# Mutating an antibody Fv against inosine/xanthosine triphosphatase

Target, inosine/xanthosine triphosphatase from Candidatus Uhrbacteria: MAVNVKQRPSCKALFSLGSKSPQKFLALYQALQELPIDPDGRIETIDTDSRVNTQPFGHEETLLGARNRAIAAKVFRPGSIAIGIESGIFKIENGYEDRAIVVACLGDLEFVETSAGLALPMDIVEQARLLGFENTTFGQVLAASHPEVDHRDPHRFLTDGKTSRIDLLVPPLLTVLRQTLAFKPRRNLPQV

Starting Fv, numbered sequentially along each chain: VH: EVQLQQSGVELVRAGSSVKMSCKASGYNFTKGKINWVKQRPGQGLEWIGYNYIASDKITYNEKFKGKTTLTVDKSSNTAYMQLRSLTSEDSAVYFCARFIYSGKKGNRDYWGQGTTLTVSS VL: DIQMTQIPSSLSASLGDRVSISCRASQDVENRLNWYQQKPDGTIKLLIYFADFLQSGVPSRFSGSGSGTDYSLTISNLEQEDIATYFCQQRKQRPTTFGGGTKLEIK

A model of the two together, with the target as the first chain:
């Protein structure tokens, strides 16, 4: 028996996340709680291809990755609020920062927000570049030289425990969700 | 800081009803939901359902529909659970709990201390 | 409903030991799995969420692992305060369900 769209258990999900990442899921979950919208039973995660390098570099590549994930989620689950999230390295005046770009789609509407930046050690970024951004992230390089690093949340290591990756993702998520929900007809809003 | 304070021990006769309470403090009660969980002696935990406080919308575990009624009083920050037609199978400890995920401090579930219900035949 | 099976149901170990508790789901729970500690006085505390994330304030001797249908809680360097019953919980779908528990005793 083949499972089709009409019979899938999650076809009632209101939010589709174009990633299986635990960090991205937990960030979306927390953002919904803070709105508030009950997140239980309302988030479907979808494995998507960003179609950009494993380590995006610069605004354009990072935005394209996030957009590709959001669009793939929208195609997979039409009618949902589709979310794509991608982190990249951004050059600044005196170094590099990590930032995430969050894209939300509702029908033909698209909303985009960028997270706060987190300064990166220049030597880690240059080592990742040397190894090739196609296959190597700054988080992998950092974890290779600092075994105590949680490779899924290098941000907490880089901030002496003060700021997690989820902490940086929640504000841009709240912004795009508020924008998206302002354009959704009120009878179609998730019941709290 | 966050506290869920539950009502005290209940000893009741079979066939009657009981209503127990869960008073919340230390957070914005209207932002979230209160879950109820049953634990029979020496047994695991069973989820009963939750109220989503803002809308007073209730989601039940199907197993407990008809047996339980979940309500809230927003003015007193208190959630209630009523059990009806009590039998010995209802003798258990009942917890209220706030299940959350957060990337900041306080990223934890909060559980009340439990209310012990003993149903006498 | 997703059934959660915990093994063992009880466990006796010595201070300083490393122990592991197994939790198997009847279907893929996509790492939406928590571990709880219930002390003898009945109080319940979250240890691990999303299969392997350590809750703030929980000692690093606790760790979670697994994926799909098979998950484990590991406690290294057992201490006296670890006497408790441990439960897994899936939060993939409603009703959220719990394992039957593992009672840990220290010799």
């Amino acid at each position: 028996m083949a499972v089709n769209v009409k019979q899938r258990p999650s076809c009632k999900a209101l939010f589709s996340l174009g990633s299986k990442s635990p960090q991205k899921f937990l960030a979306l979950y927390q953002a919904l709680q803070e709105l508030p919208i009950d997140p239980d039973g309302r988030i479907e995660t979808i494995d998507t291809d960003s179609r950009v390098n494993t380590q995006p570099f610069g605004h354009e590549e990072t935005l394209l990755g996030a957009r590709n994930r959001a669009i793939a989620a929208k195609v997979f689950r039409p009618g949902s609020i589709a979310i794509g999230i991608e982190s990249g390295i951004f050059k600044i005046e005196n170094g590099y920062e990590d930032r995430a770009i969050v894209v939300a789609c509702l029908g033909d509407l698209e909303f985009v927000e960028t997270s706060a930046g987190l300064a990166l050690p220049m030597d880690i970024v240059e080592q990742a570049r040397l190894l090739g951004f196609e296959n190597t992230t700054f988080g992998q390089v950092l974890a290779a030289s600092h075994p105590e690093v949680d490779h899924r949340d290098p941000h907490r290591f880089l901030t002496d425990g003060k700021t997690s990756r989820i902490d940086l993702l929640v504000p841009p998520l709240l912004t795009v969700l508020r924008q998206t929900l302002a354009f959704k007809p009120r009878r179609n809003l998730p019941q709290v | 800081e966050v506290q869920l304070q539950q009502s005290g021990v209940e000893l009741v006769r079979a066939g009657s009803s009981v209503k127990m309470s869960c008073k919340a403090s230390g957070y914005n009660f209207t932002k979230g939901k209160i879950n109820w969980v049953k634990q029979r002696p020496g047994q695991g935990l069973e989820w009963i359902g939750y109220n989503y406080i803002a809308s007073d919308k209730i989601t039940y575990n199907e197993k407990f529909k008809g047996k339980t009624t979940l309500t809230v009083d927003k003015s007193s920050n208190t959630a209630y659970m009523q059990l009806r037609s009590l039998t010995s199978e209802d003798s258990a400890v009942y917890f209220c709990a706030r299940f959350i995920y957060s990337g900041k401090k306080g990223n934890r579930d909060y559980w009340g201390q439990g209310t012990t219900l003993t149903v006498s035949s | 409903d997703i059934q959660m099976t915990q093994i063992p149901s009880s466990l006796s170990a010595s201070l300083g030991d490393r122990v592991s508790i197994s939790c198997r789901a009847s279907q893929d729970v996509e790492n939406r799995l928590n571990w709880y500690q219930q002390k003898p006085d009945g109080t319940i505390k979250l240890l691990i969420y999303f299969a392997d994330f350590l809750q703030s304030g929980v000692p690093s001797r606790f760790s979670g692992s697994g994926s799909g249908t098979d998950y484990s809680l590991t406690i290294s360097n057992l201490e006296q305060e670890d006497i408790a019953t441990y439960f897994c919980q899936q939060r993939k779908q409603r009703p959220t369900t719990f394992g039957g528990g593992t009672k840990l005793e220290i010799k």

Every structure and binding effect described here was predicted by computation, not measured.

## Heavy-chain serine 102 to arginine and lysine 104 to arginine

In CDR-H3, Ser102 grazed target Gln30, while Lys104 packed against target Asp167 and made a backbone hydrogen bond to it. Placing arginine at both positions was predicted to disfavor binding, so the starting design remained the parent.

Arg102 gained packing and a backbone hydrogen bond with target Gln30. Arg104, however, lost Asp167 and lay near target Arg156 and Lys162, where like charges may have repelled it.

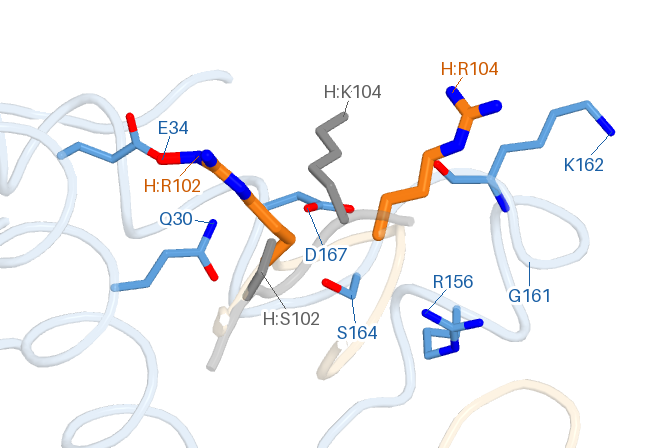
Heavy-chain serine 102 and lysine 104 to arginine near target Gln30, Arg156, Lys162 and Asp167, with old side chains gray, new ones orange and target residues blue. These views use one predicted model apiece and draw its polar contacts as dashes; a bond that most other predictions lack is treated as absent in the text.

## Heavy-chain lysine 104 to serine and light-chain lysine 92 to tyrosine

Heavy-chain Lys104 lay against target Asp167, whereas Lys92 in CDR-L3 had no stable partner. Together, the mutations made for a better predicted binder, which became the parent.

Ser104 kept the backbone hydrogen bond to Asp167 and added a side-chain one, and Tyr92 packed against target Lys6. Either contact could have helped, as could shedding positive charge near basic target residues.

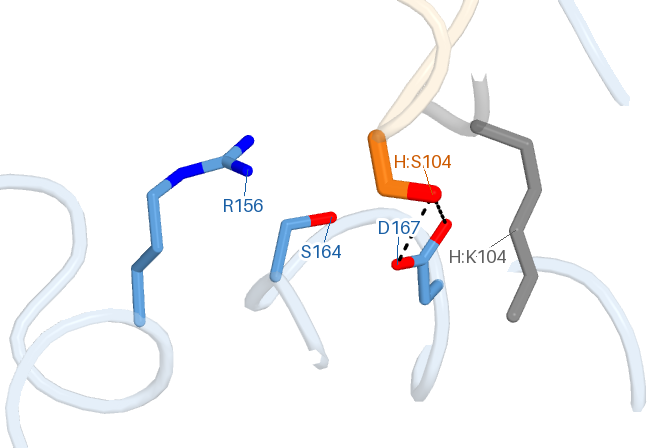
Heavy-chain lysine 104 to serine, with target Arg156, Ser164 and Asp167.

## Heavy-chain lysine 33 to tyrosine and serine 102 to threonine

Lys33 in CDR-H1 formed salt bridges with target Asp38 and Asp40, and Ser102 brushed target Gln30. This variant showed a large loss in predicted affinity and was dropped.

Tyr33 hydrogen-bonded to Asp38 and packed against it and target Pro39, while Thr102 still only brushed Gln30. A neutral ring cannot balance two carboxylates, which probably mattered even though heavy-chain Lys57 picked up a salt bridge to Asp38.

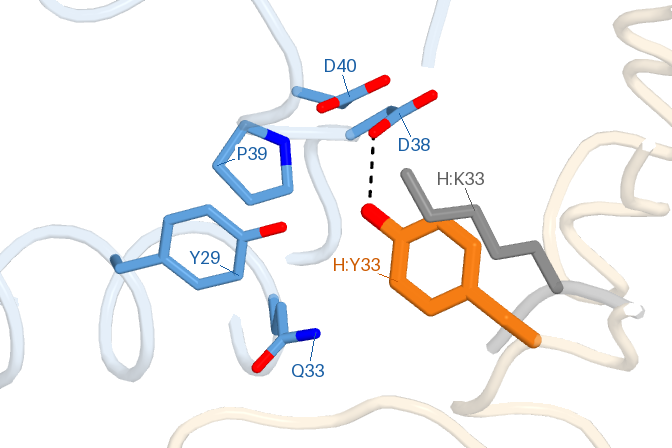
Heavy-chain lysine 33 to tyrosine, with target Asp38, Pro39 and Asp40.

## Heavy-chain tyrosine 52 to phenylalanine and tyrosine 101 to isoleucine

Tyr52 in CDR-H2 rested on target Pro36 and Asp38. Tyr101 in CDR-H3 packed against target Leu26 and Tyr29, with a backbone hydrogen bond to Gln33. The pair was predicted to improve on the parent and was carried forward.

Phe52 extended its packing to target Ile37, and Ile101 kept Leu26 and Tyr29 without the hydrogen bond. Heavy-chain Tyr50 also gained target Asp40, and light-chain Tyr49 reached Leu26. Purely nonpolar side chains seemed to suit these largely hydrophobic patches, although neither mutation was tested alone.

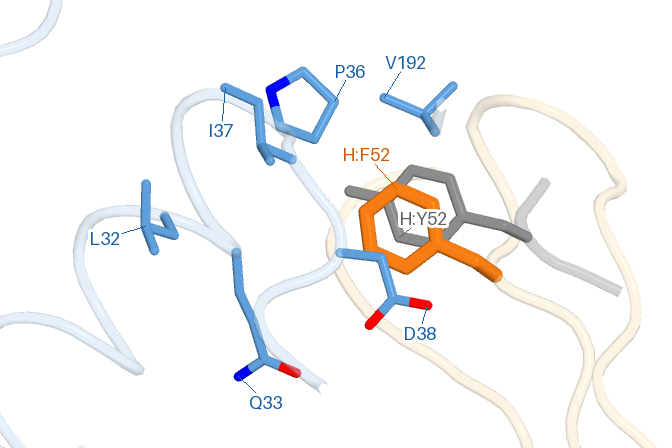
Heavy-chain tyrosine 52 to phenylalanine, with target Pro36, Ile37 and Asp38.

## Heavy-chain serine 102 to asparagine and light-chain phenylalanine 50 to alanine

Heavy-chain Ser102 now made a backbone hydrogen bond to target Gln30 and packed against Ile166. Phe50 in CDR-L2 covered target Pro22, Phe25 and Leu26. In the prediction, these mutations disfavored binding, and the parent was retained.

Asn102 made only glancing contacts, and Ala50 reached Pro22 alone. A methyl group leaves much of that hydrophobic helix face uncovered, a plausible source of the loss.

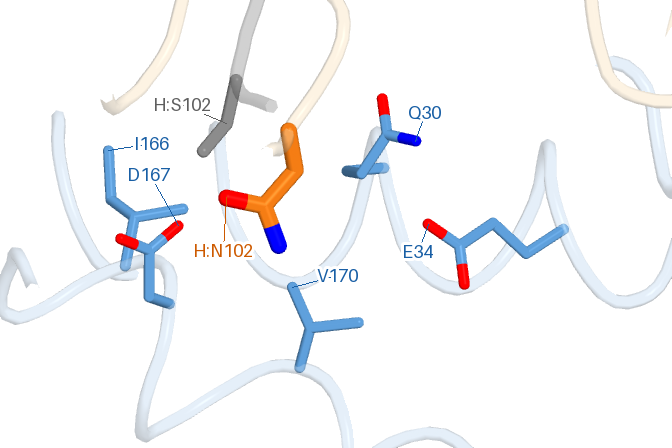
Heavy-chain serine 102 to asparagine, with target Gln30, Ile166 and Asp167.

## Heavy-chain serine 102 to glutamine and light-chain tyrosine 92 to serine

Heavy-chain Ser102 sat between target Gln30 and Ile166, while light-chain Tyr92 now only skimmed target Lys6. The combination made for a worse predicted binder and was set aside.

Gln102 lost both the hydrogen bond and the packing, and Ser92 found no steady partner. Every larger residue tried at heavy-chain 102 had come in a weaker variant, suggesting a preference for serine, though a second mutation was always present.

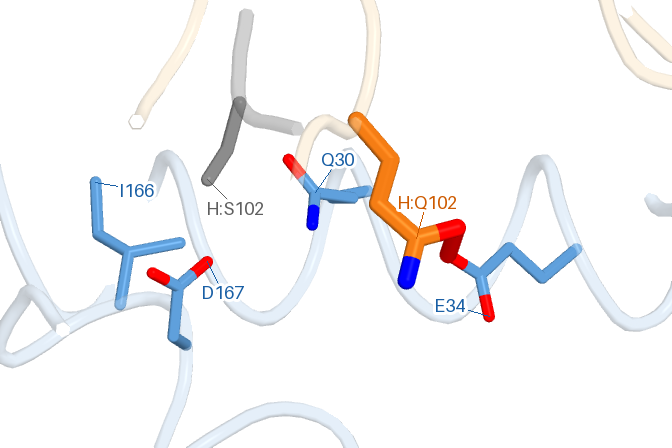
Heavy-chain serine 102 to glutamine, with target Gln30 and Ile166.

## Heavy-chain glycine 32 to glutamine and lysine 33 to alanine

Gly32 lightly touched target Gln33. Lys33 bridged target Asp38 and Asp40 and hydrogen-bonded to Tyr29. Computed affinity fell sharply in this variant, so the parent stayed.

Gln32 remained marginal, Ala33 made no lasting contact, and the binder shifted. Light-chain Arg94 formed a salt bridge with Asp38, but apparently could not substitute for the missing lysine.

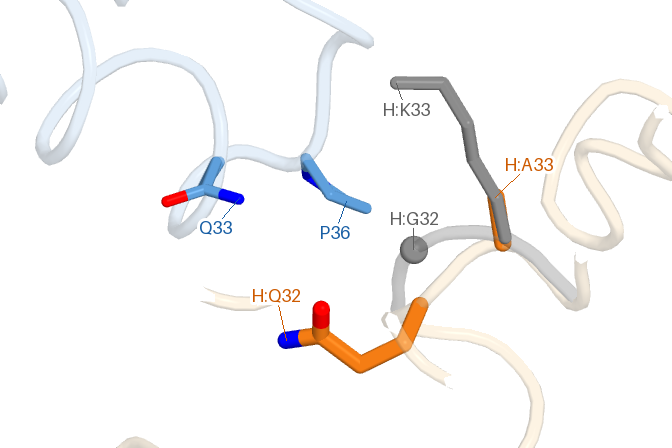
Heavy-chain lysine 33 to alanine and glycine 32 to glutamine near target Gln33 and Pro36, with the parent laid onto the new pose.

## Heavy-chain serine 55 to isoleucine and light-chain arginine 32 to valine

Ser55 in CDR-H2 had no steady contact, while Arg32 in CDR-L1 packed against target Phe25 and hydrogen-bonded to Thr45. The mutations were predicted to leave a far poorer binder than the parent and were not kept.

No reliable pose emerged, so new contacts could not be assigned. Losing the arginine was the likelier cause, since valine has neither its reach nor its hydrogen-bond donors.

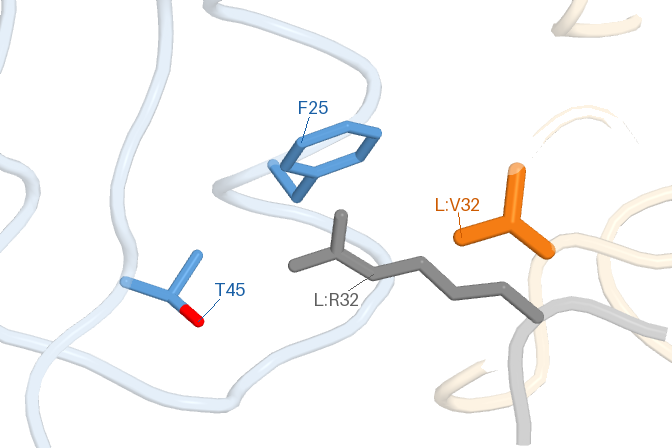
Light-chain arginine 32 to valine, with target Phe25 and Thr45.

## Heavy-chain threonine 30 to alanine and lysine 33 to isoleucine

Thr30 in CDR-H1 made no stable contact, whereas Lys33 engaged target Tyr29, Asp38 and Asp40. These mutations strongly disfavored predicted binding, leaving the parent in place.

The pose was again too uncertain to interpret. Aromatic, small and branched replacements for Lys33 had all accompanied large losses, pointing to a need for its positive charge.

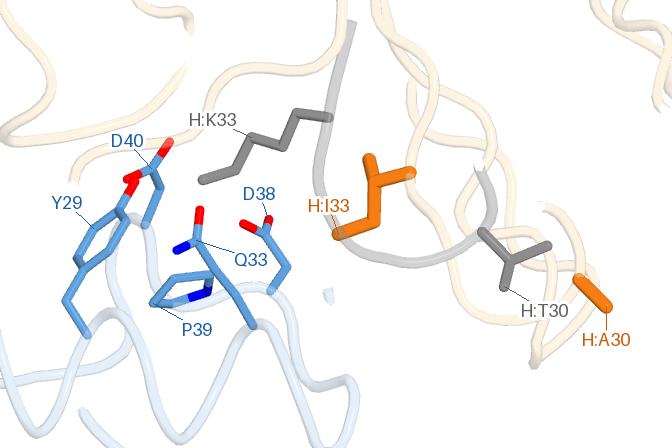
Heavy-chain lysine 33 to isoleucine and threonine 30 to alanine, with target Tyr29, Asp38 and Asp40.

## Heavy-chain glycine 32 to serine and phenylalanine 52 to tyrosine

Gly32 grazed target Gln33, and Phe52 lay over target Pro36, Ile37 and Asp38. The two mutations made for a worse binder in the prediction and were discarded.

The pose moved, and Ser32 had no steady partner. Tyr52 kept its packing, added target Val192 and hydrogen-bonded to the Ile37 backbone. These richer contacts did not explain the loss, although the result agreed with the earlier gain when phenylalanine was introduced.

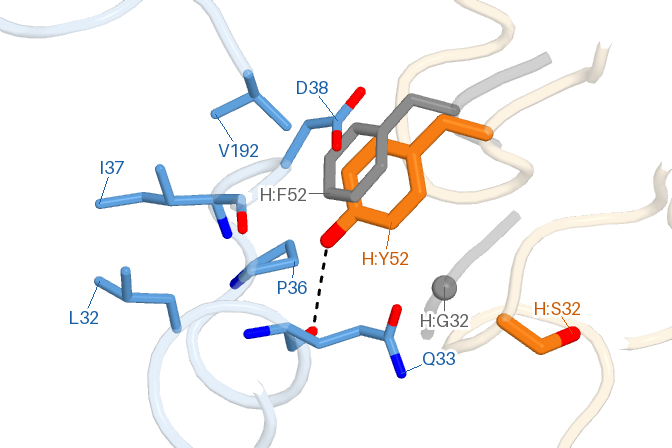
Heavy-chain phenylalanine 52 to tyrosine and glycine 32 to serine, with target Pro36, Ile37, Asp38 and Val192.

## Heavy-chain tyrosine 50 to asparagine and light-chain tyrosine 92 to leucine

Tyr50 in CDR-H2 packed against and hydrogen-bonded to target Asp38 and Asp40, while light-chain Tyr92 skimmed target Lys6. This variant showed essentially no change in predicted affinity, and the parent was kept.

In a shifted pose, Asn50 only brushed Asp38 and Leu92 brushed target Gly41. Heavy-chain Lys33 lost Tyr29 and Asp40. New hydrogen bonds, from heavy-chain Ile101 to target Gln33 and from light-chain Arg32 to the target Ile43 backbone, may have compensated.

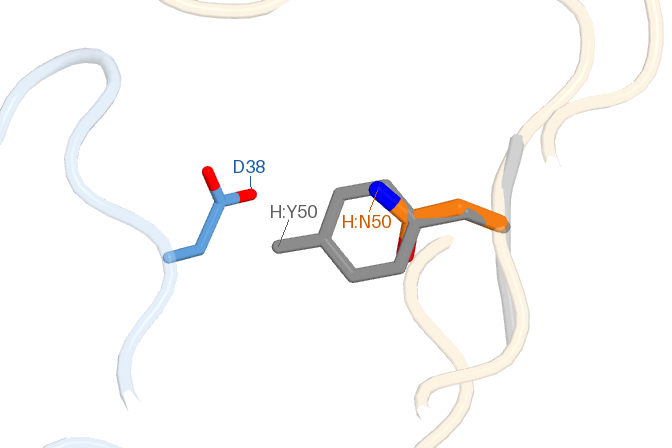
Heavy-chain tyrosine 50 to asparagine beside target Asp38, with the parent laid onto the new pose.

## Heavy-chain glycine 32 to arginine and serine 55 to phenylalanine

Gly32 lay at the edge of target Gln33, and Ser55 had no lasting contact. The mutations were predicted to leave the binder about as good as the parent, which stayed.

Arg32 found no stable partner, while Phe55 packed onto target Pro36. That gain was perhaps offset as the pose shifted, separating heavy-chain Lys33 from target Tyr29 and heavy-chain Tyr50 from target Asp40.

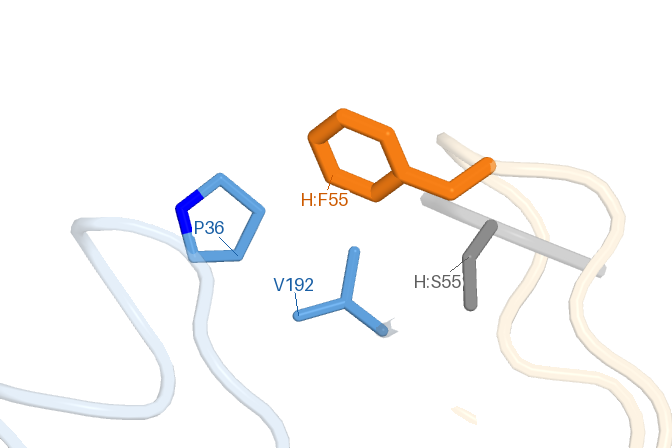
Heavy-chain serine 55 to phenylalanine, with target Pro36 and Val192.

## Heavy-chain serine 104 to aspartate and light-chain aspartate 52 to tyrosine

Heavy-chain Ser104 by now only grazed target Lys162 and Asp167. Asp52 in CDR-L2 formed a salt bridge with target Arg152. The pair was predicted to disfavor binding strongly and was dropped.

The binder moved, Asp104 made no steady contact, and Tyr52 scarcely reached Arg152. The broken salt bridge, repulsion between Asp104 and target Asp167, or both could have been responsible.

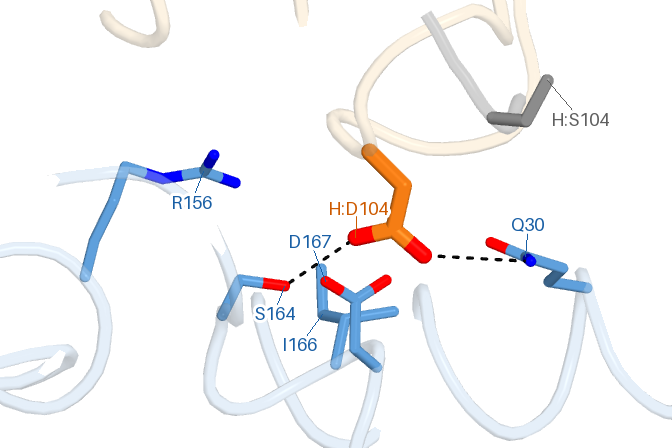
Heavy-chain serine 104 to aspartate near target Arg156 and Asp167, with the parent laid onto the new pose.

## Heavy-chain isoleucine 100 to alanine and lysine 105 to proline

Neither of these CDR-H3 residues had a stable target contact. Mutating both made for a better predicted binder, which became the parent.

Ala100 still had no partner, and Pro105 just touched target Arg156. As the pose shifted, heavy-chain Phe52 gained packing on target Gln33, and heavy-chain Asn107 hydrogen-bonded to target Gln30. The benefit was probably indirect, perhaps from a reshaped or stiffer loop, or less positive charge near Arg156.

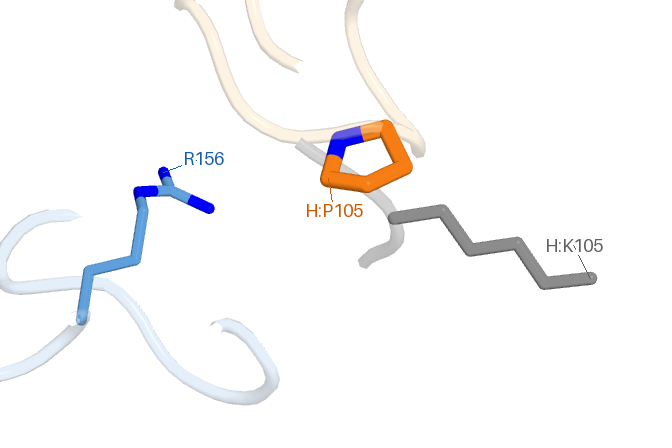
Heavy-chain lysine 105 to proline, with target Arg156.

## The final design

That variant was the best overall, with a confidently modelled interface and far better predicted binding than the start. It carried heavy-chain Phe52, Ala100, Ile101, Ser104 and Pro105, and light-chain Tyr92.

Final sequence: VH: EVQLQQSGVELVRAGSSVKMSCKASGYNFTKGKINWVKQRPGQGLEWIGYNFIASDKITYNEKFKGKTTLTVDKSSNTAYMQLRSLTSEDSAVYFCARFAISGSPGNRDYWGQGTTLTVSS VL: DIQMTQIPSSLSASLGDRVSISCRASQDVENRLNWYQQKPDGTIKLLIYFADFLQSGVPSRFSGSGSGTDYSLTISNLEQEDIATYFCQQRYQRPTTFGGGTKLEIK

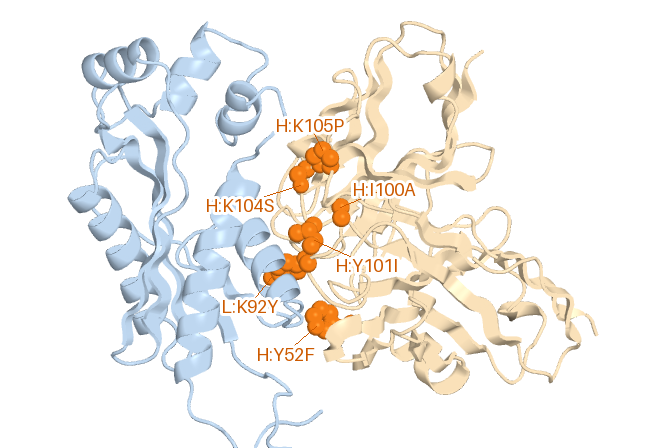
The final complex, with the target pale blue, the binder pale orange and side chains that differ from the start as orange spheres.

## What this target wants from a binder

The predictions favored, most consistently, a positively charged lysine at heavy-chain 33 facing target Asp38 and Asp40. Beside it, they favored phenylalanine at heavy-chain 52 over target Pro36 to Asp38, while heavy-chain Tyr50 appeared replaceable.

The target helix from Pro22 to Gln30 suited nonpolar cover from heavy-chain Ile101 and light-chain Tyr49, Phe50 and Phe53, with the long light-chain Arg32 against target Phe25. Acidic light-chain Glu30 and Asp52 complemented target Lys20 and Arg152. In CDR-H3, the predictions favored small serines at 102 and 104, and alanine at 100 together with proline at 105.

Because mutations came in pairs, individual effects remained inferences. The predictions nevertheless argued against removing the heavy-chain Lys33 or light-chain Asp52 charge, shortening light-chain Arg32 or Phe50, enlarging heavy-chain Ser102, and placing either charge at heavy-chain 104.